# Shaping a minibinder against a DUF5666 protein

A phenylalanine sits beside an isoleucine on a helix of our target, a DUF5666 domain-containing protein from an unclassified Butyrivibrio. We approach it with a 79-residue helical minibinder. Every structure here is a model, and every effect on binding is predicted from those models rather than measured.

Target sequence: MIICGRVEGKIIVADNTVMYNVLQGQEKHHVRSVGRQAAKDAIFLREGQSIEVQGSTEDKMLLAQESKIDIRRIKSGE

Starting binder: SSEEEEEEESSFAESENAQDVYEALKEIIEELREEYKESGDKEIFLEFLERLKKFYRRQAKYFSEEQIEELEQMFEEAQ

Predicted structure:
């Protein structure tokens, strides 16, 4: 399953997990990542970021296996 | 019980997945270096480098001395 949208709300970072919401149109998706992907998310992910997330659905959450974040355009005003 | 499973406080690196986290850190350092070389945006580069160093320090106890030496060298070259 692939979703595309913007990160909405706070990003929760635990030692092994990152959790966040992605707003795609009017749909809100609950996303979590673990392991290697969570490491990248903890470093790069910011609220308001455009993101594409690929993963599998588990318990009404999307378990992210891969995400695309454009780090060159993270600053506000760009 | 699952062998090699992290039961206590989880970190991204432990005996089972330390190699994967180590490889992820190397990829991220290299990605930041390339972005800095192309964009010249030192402020964003330093911001993400600091985030990466903080994350690394939490994981460092799970890495071998060889992995630590390589990562420390990569951090030094990235600056």
């Amino acid at each position: 399953m692939i979703i595309c949208g913007r990160v909405e709300g706070k990003i929760i970072v635990a030692d092994n997990t990152v959790m966040y919401n992605v707003l795609q149109g009017q749909e809100k998706h609950h996303v979590r990542s673990v392991g290697r992907q969570a490491a990248k998310d903890a470093i790069f992910l910011r609220e308001g970021q455009s993101i594409e997330v690929q993963g599998s659905t588990e318990d009404k959450m999307l378990l992210a296996q891969e995400s695309k974040i454009d780090i060159r355009r993270i600053k506000s005003g760009e | 019980s699952s062998e090699e499973e992290e039961e206590e406080e989880s970190s991204f690196a432990e005996s089972e997945n330390a190699q994967d986290v180590y490889e992820a850190l190397k990829e991220i350092i290299e990605e930041l270096r390339e972005e800095y070389k192309e964009s010249g945006d030192k402020e964003i580069f330093l911001e993400f480098l600091e985030r990466l160093k903080k994350f690394y320090r939490r994981q460092a106890k799970y890495f071998s001395e060889e992995q630590i030496e390589e990562l420390e060298q990569m951090f030094e070259e990235a600056q």

Binder helices 2 and 3 cover that hydrophobic pair, target Ile43 and Phe44, which is flanked by the target's basic Arg36, Lys40 and Arg46. Binder helix 1 reaches target Asp15 and Asn16. Each round makes substitutions in the incumbent, the best binder so far.

## Round 1: F12I and I44E

Binder Phe12, in helix 1, rests against target Asp15, Asn16, Ala38 and Ala39; binder Ile44, in helix 3, meets target Lys75. In this variant, the predicted interaction is preserved, and the incumbent stays.

The new Ile12 has no steady partner, while Glu44 still touches target Lys75. The pose shifts, and a hydrogen bond from binder Gln59 to the target's Asp15 backbone may compensate.

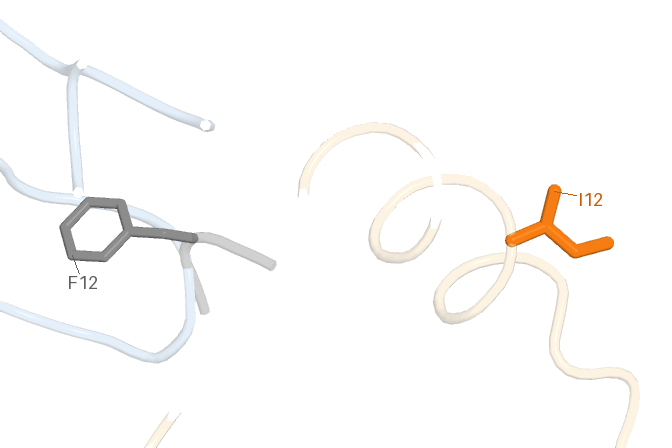
F12I, with the old side chain gray and the new orange; target residues, blue in other close-ups, are too distant to appear. Throughout, dashed lines are the polar contacts of just the one model drawn; a bond that most other predictions lack is treated as absent in the text.

## Round 2: F12V and E27W

Binder Phe12 changes again, along with Glu27 of helix 2, which forms a salt bridge with target Arg36. Introduced together, the substitutions give a computed affinity that is conserved. Neither is kept.

The new Val12 loses contact, and Trp27 lies against target Lys40. Again the binder shifts and finds hydrogen bonds to the target backbone, possibly offsetting the losses.

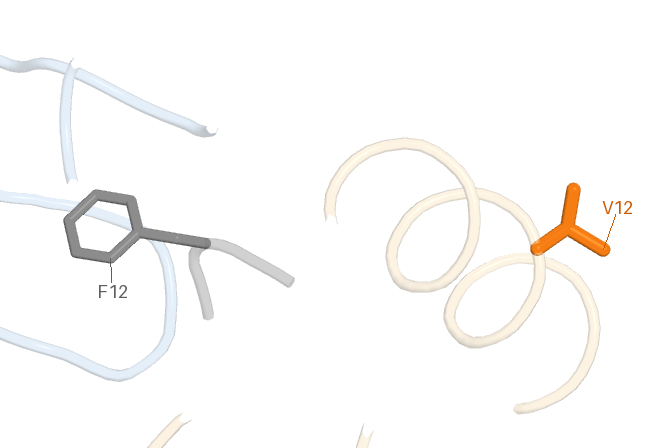
F12V, with the old binder laid onto the new pose.

## Round 3: E9Q, E27L, L52K and F55I

Binder Glu9, in helix 1, has no steady partner, and Glu27 pairs with target Arg36. In binder helix 3, Leu52 and Phe55 cover target Ile43, the latter also reaching Ala39. Predicted binding goes down, and the incumbent stays.

The variant cannot be placed reliably. Putting lysine's charge against a hydrophobic surface is a plausible cause, but it is not tested alone.

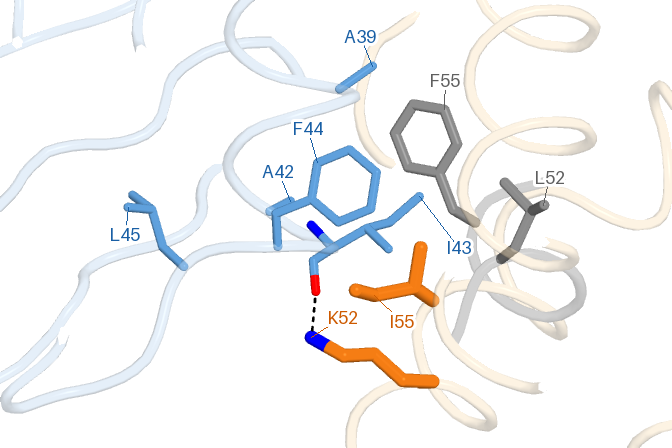
F55I and L52K beside target Ala39, Ile43 and Phe44.

## Round 4: E9Y and E27R

The same binder glutamates change, one free and one paired with target Arg36. Benchmarked against the incumbent, the variant ranks lower for predicted binding and is dropped.

No dependable pose emerges. The reversed charge at binder position 27 may repel target Arg36 and Lys40, though the tyrosine could also contribute.

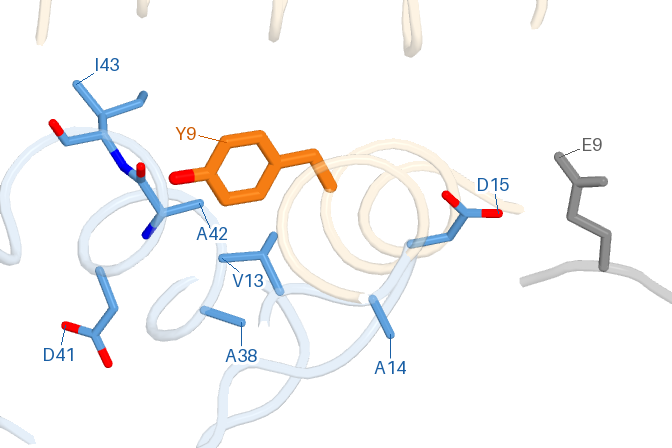
E9Y laid onto the earlier pose, near target Val13, Asp15 and Ala42.

## Round 5: S11A and F48Y

Binder Ser11, in helix 1, grazes target Asp15; binder Phe48, in helix 3, contacts target Phe44 and Ile74. The change helps modelled binding, and both substitutions carry forward.

In a shifted pose, the new Tyr48 covers target Ile43 and Phe44, while Ala11 makes no steady contact. Binder Arg51 gains a hydrogen bond to the target's Leu45 backbone. Better seating may explain the gain, which belongs to the pair.

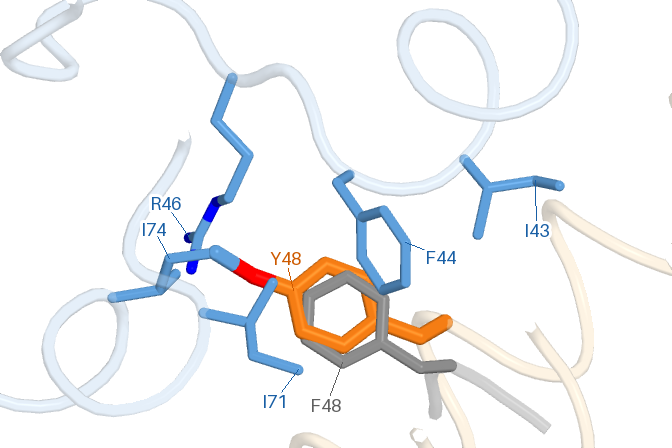
F48Y among target Ile43, Phe44, Arg46, Ile71 and Ile74.

## Round 6: R51Y and Q59N

Both binder residues, in helix 3, hydrogen-bond to backbone: Arg51 at target Ile43 and Leu45, Gln59 at target Asp15. The variant is predicted to be a weaker binder and is set aside.

Its placement is uncertain. Tyrosine probably cannot reproduce arginine's spread of hydrogen-bond donors, and asparagine has less reach than glutamine.

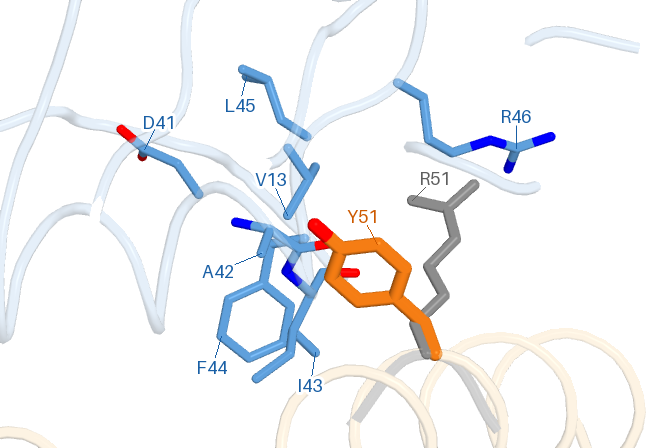
R51Y laid onto the earlier pose, near target Ile43, Leu45 and Arg46.

## Round 7: D20N and I28V

In binder helix 2, Asp20 brushes target Arg36, and Ile28 nestles among target Ala39, Lys40, Ile43 and Phe44. In this variant, the computed interaction is weakened, so the incumbent stands.

The new Asn20 remains marginal, and Val28 keeps only target Ile43 and Phe44. Either the reduced packing or the lost negative charge near target Arg36 could be responsible.

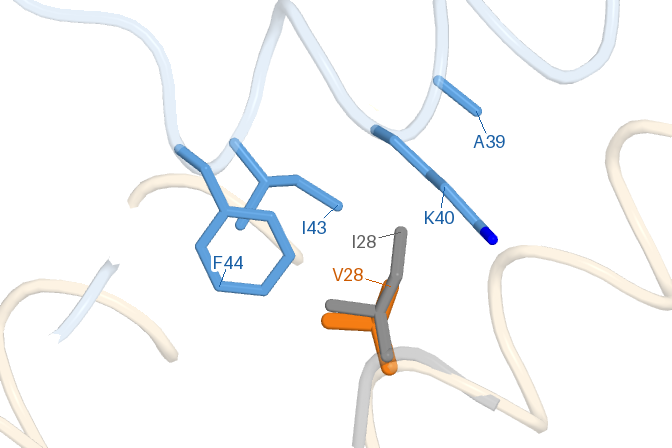
I28V facing target Ala39, Lys40, Ile43 and Phe44.

## Round 8: D20E, I28A and E47F

Binder Asp20 and Ile28 change again, with helix 3's Glu47, the salt-bridge partner of target Arg46. Together the substitutions give an improved predicted affinity and a new incumbent.

The new Glu20 skims target Gly35 and Arg36, Ala28 touches only target Phe44, and Phe47 lies against target Arg46. The pose shifts, bringing binder Phe12 onto target Val13, Ala38 and Ala39. Bulk at binder position 28 is evidently dispensable here; the retained acid and an aromatic face against arginine may both help.

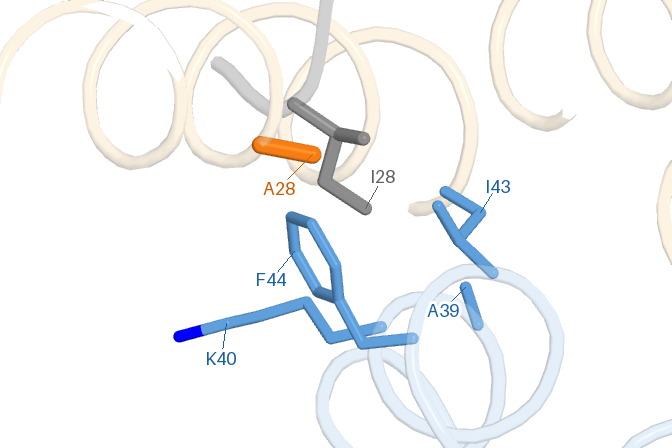
I28A facing target Ala39, Lys40, Ile43 and Phe44.

## Round 9: E9F and E35F

Binder Glu9 still lacks a partner, while Glu35, in helix 2, leans on target Ile71. Expected binding goes up, and both substitutions are kept.

The new Phe35 spans target Ile71 and Arg72, whereas Phe9 makes no steady contact. A ring probably suits the isoleucine better than a carboxylate does, though the two effects are not separated.

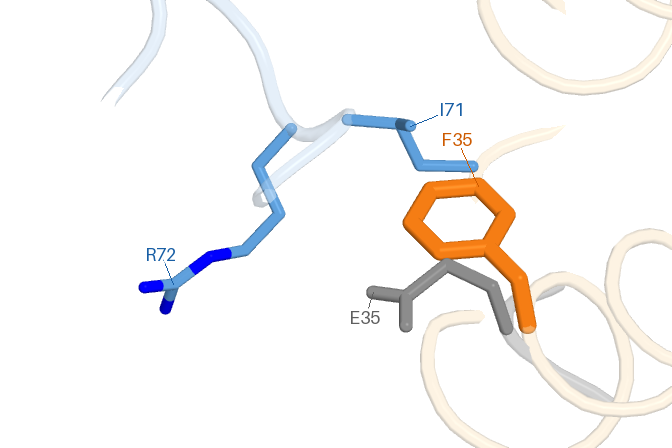
E35F beside target Ile71 and Arg72.

## Round 10: E23Y, A24Q and F55Y

In binder helix 2, Glu23 forms a salt bridge with target Arg36, which Ala24 also touches. Binder Phe55 covers target Ala39, Ala42 and Ile43. Against the incumbent, the variant ranks far lower for predicted binding and is discarded.

The new Tyr23 only grazes target Arg36, Gln24 hydrogen-bonds to it, and Tyr55 keeps the old ring's partners. Binder Gln24 also reaches target Ala39 and Lys40, and that lysine loses its salt bridges to binder Glu27 and Glu31. Disrupted charge pairing is a likely cost, perhaps compounded by a hydroxyl on a nonpolar patch.

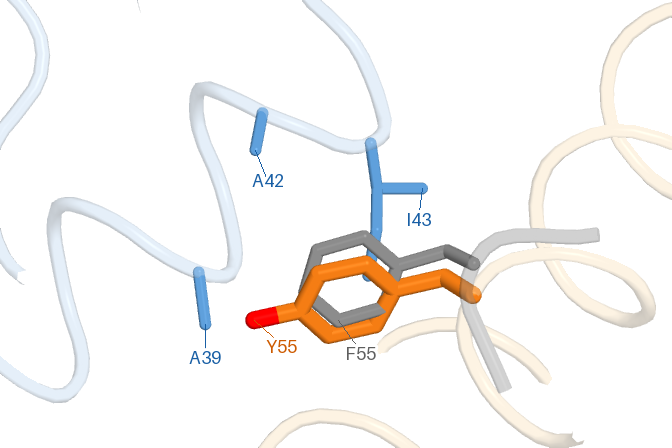
F55Y against target Ala39, Ala42 and Ile43.

## Round 11: E14T and N17G

In the binder's first loop, Glu14 has no steady contact and Asn17 hydrogen-bonds to target Asn16. The change is neutral for computed binding and is not adopted.

Neither replacement engages the target, suggesting that this hydrogen bond contributes little.

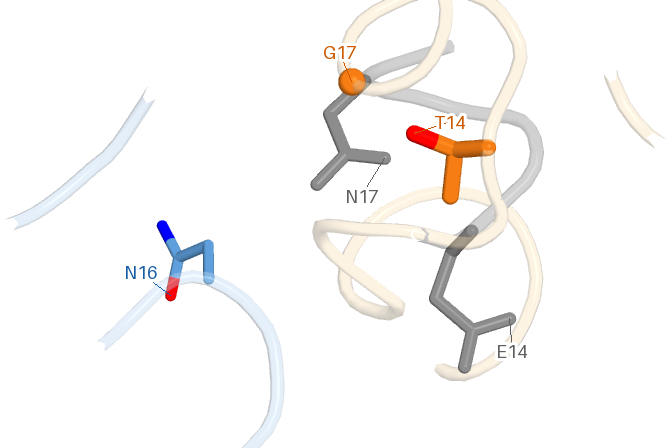
N17G and E14T near target Asn16.

## Round 12: E14T, A24G, L52I and K54L

Binder Ala24 touches target Arg36, and binder Leu52 touches target Ile43. The loop's Glu14 and helix 3's Lys54 have no steady partners. This variant is modelled as a stronger binder and becomes the incumbent.

The new Gly24 lightly meets target Arg36, Ala39 and Lys40, Ile52 retains its partner, and Thr14 and Leu54 remain free. Binder Phe12 gains a backbone-to-backbone hydrogen bond with target Asn16, although binder Glu23 loses its salt bridge. Glycine may allow a closer fit, but no substitution can be credited alone.

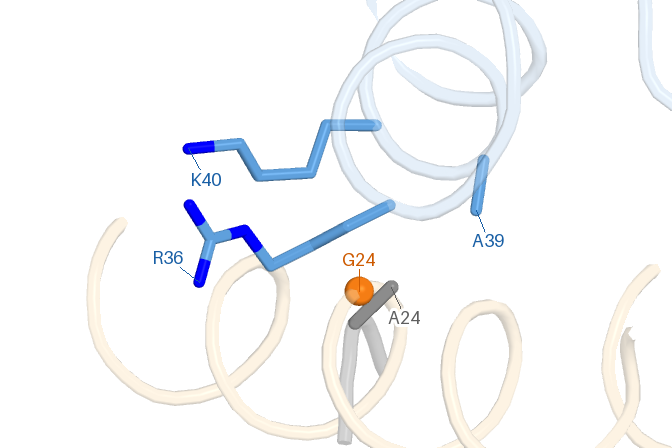
A24G opposite target Arg36, Ala39 and Lys40.

## Round 13: I44V and F55L

Binder Ile44 now contacts target Ile71, Arg72 and Arg73; binder Phe55 covers target Ala39, Ala42 and Ile43. In this variant, the predicted interaction is strengthened, and both substitutions carry forward.

The new Val44 retains target Ile71, and Leu55 retains target Ala39 and Ile43. These reduced contacts do not explain the gain. Smaller side chains may ease the fit elsewhere: binder Thr14 now meets target Asn16, and binder Glu20 hydrogen-bonds to the target's Arg36 backbone.

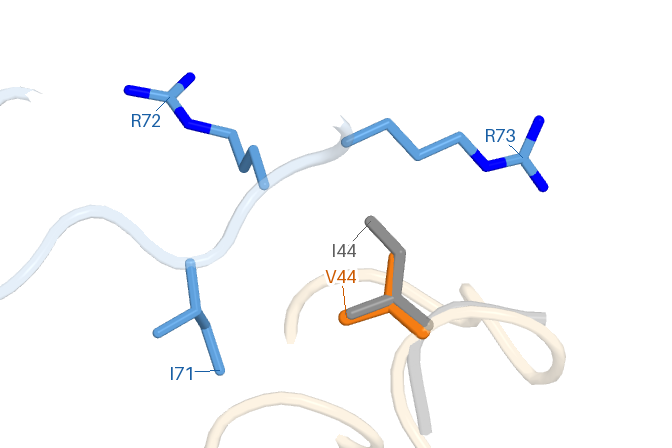
I44V beside target Ile71, Arg72 and Arg73.

## Round 14: A11L, E31N, E43R and F47H

Binder Ala11 shares a backbone hydrogen bond with target Asp15, binder Glu31 pairs with target Lys40, and binder Phe47 rests on target Arg46. Glu43, in binder helix 3, is free. The substitutions give a compromised computed affinity, and none is kept.

The new Leu11 meets target Ala14, Asn31 scarcely reaches target Lys40, and His47 contacts target Ile74, which Arg43 brushes. Binder Phe12 also loses its backbone hydrogen bond. Lost hydrogen bonding, charge pairing and aromatic packing could each matter.

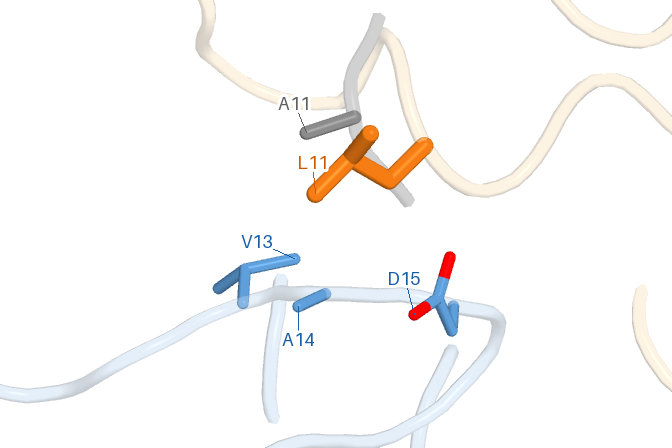
A11L near target Val13, Ala14 and Asp15.

## Round 15: R58F and A60I

Binder Arg58 and Ala60, in helix 3, make no steady target contact. Predicted binding stays put, as does the incumbent.

Neither replacement reaches the target, so the added hydrophobic surface presumably has nothing to act on.

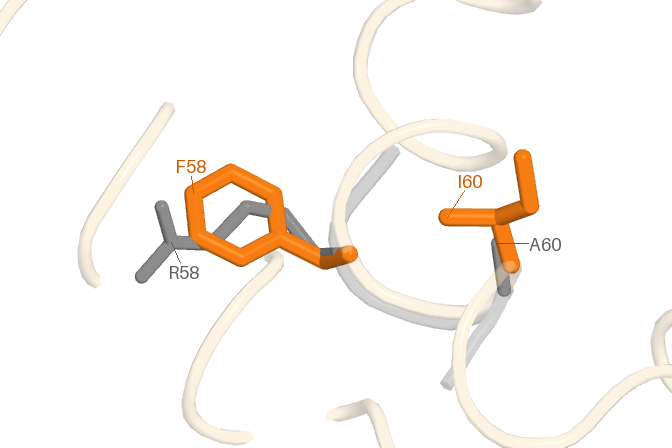
R58F and A60I, with no target residue close enough to draw.

## Round 16: E23D, F35I, Y48S and L55S

Binder Tyr48 sits among target Ile43, Phe44, Arg46 and Ile71, hydrogen-bonding to the target's Gln49 and Phe44 backbone. Binder Glu23 grazes target Arg36, binder Phe35 spans target Ile71 and Arg72, and binder Leu55 covers target Ala39 and Ile43. Benchmarked against the incumbent, the variant ranks far lower for modelled binding and is rejected.

The new Ser48 only skims target Phe44 and Ile71. Of the other replacements, Asp23 contacts target Arg36, Ile35 keeps only target Ile71, and Ser55 only target Ile43. Binder helix 1 also loses its backbone hydrogen bonds to the target. Stripping the hydrophobic center is the likely cause, though the substitutions are not tested separately.

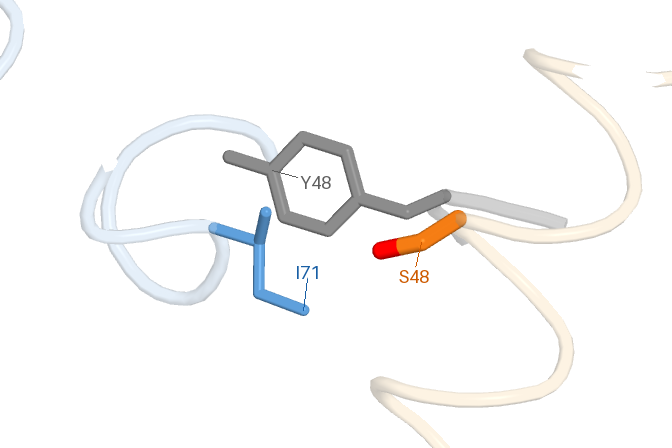
Y48S near target Ile71, with the old binder laid onto the new pose.

## What this target wants from a binder

The best design comes from round 13. It is predicted to bind far better than the start, with a confidently modelled interface.

Final binder: SSEEEEEEFSAFATSENAQEVYEGLKEAIEELREFYKESGDKEVFLFYLERIKLLYRRQAKYFSEEQIEELEQMFEEAQ

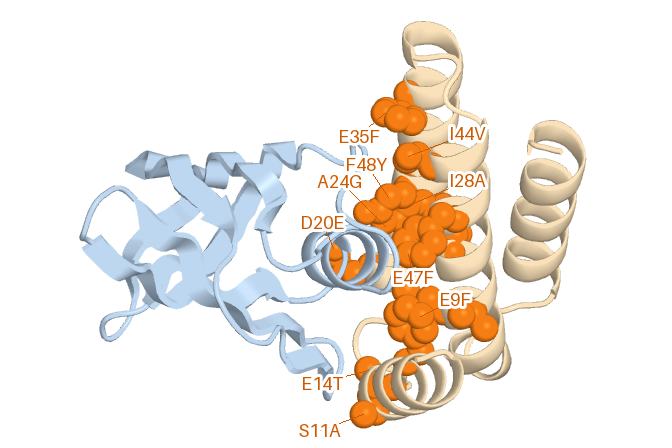
The final complex, with the target pale blue, the binder pale orange and side chains that differ from the start as orange spheres.

The predictions favor a hydrophobic cover over target Ala39, Ile43 and Phe44. Binder Tyr48 supplies both a ring and hydrogen bonds, surrounded by aliphatic Ala28, Leu32, Ile52 and Leu55. Beside them, binder Arg51 donates hydrogen bonds to the target backbone at Ala42 and Ile43.

At the rim, they favor aromatic side chains at binder positions 35 and 47, against target Ile71, Arg72 and Arg46. They also favor acids at binder positions 20, 27 and 31, facing target Arg36 and Lys40, with a very small residue at binder position 24. Binder Ala11 and Phe12 pair backbones with target Asp15 and Asn16, although the Phe12 ring is replaceable in the starting design.

Variants predicted to bind worse put charged or small polar residues in the hydrophobic center, replace binder Arg51, crowd binder position 24, or neutralize or reverse acids facing target Arg36 and Lys40, though E27W is tolerated alongside F12V. Because every round combines substitutions, these preferences are inferences, best applied to the interface as a whole.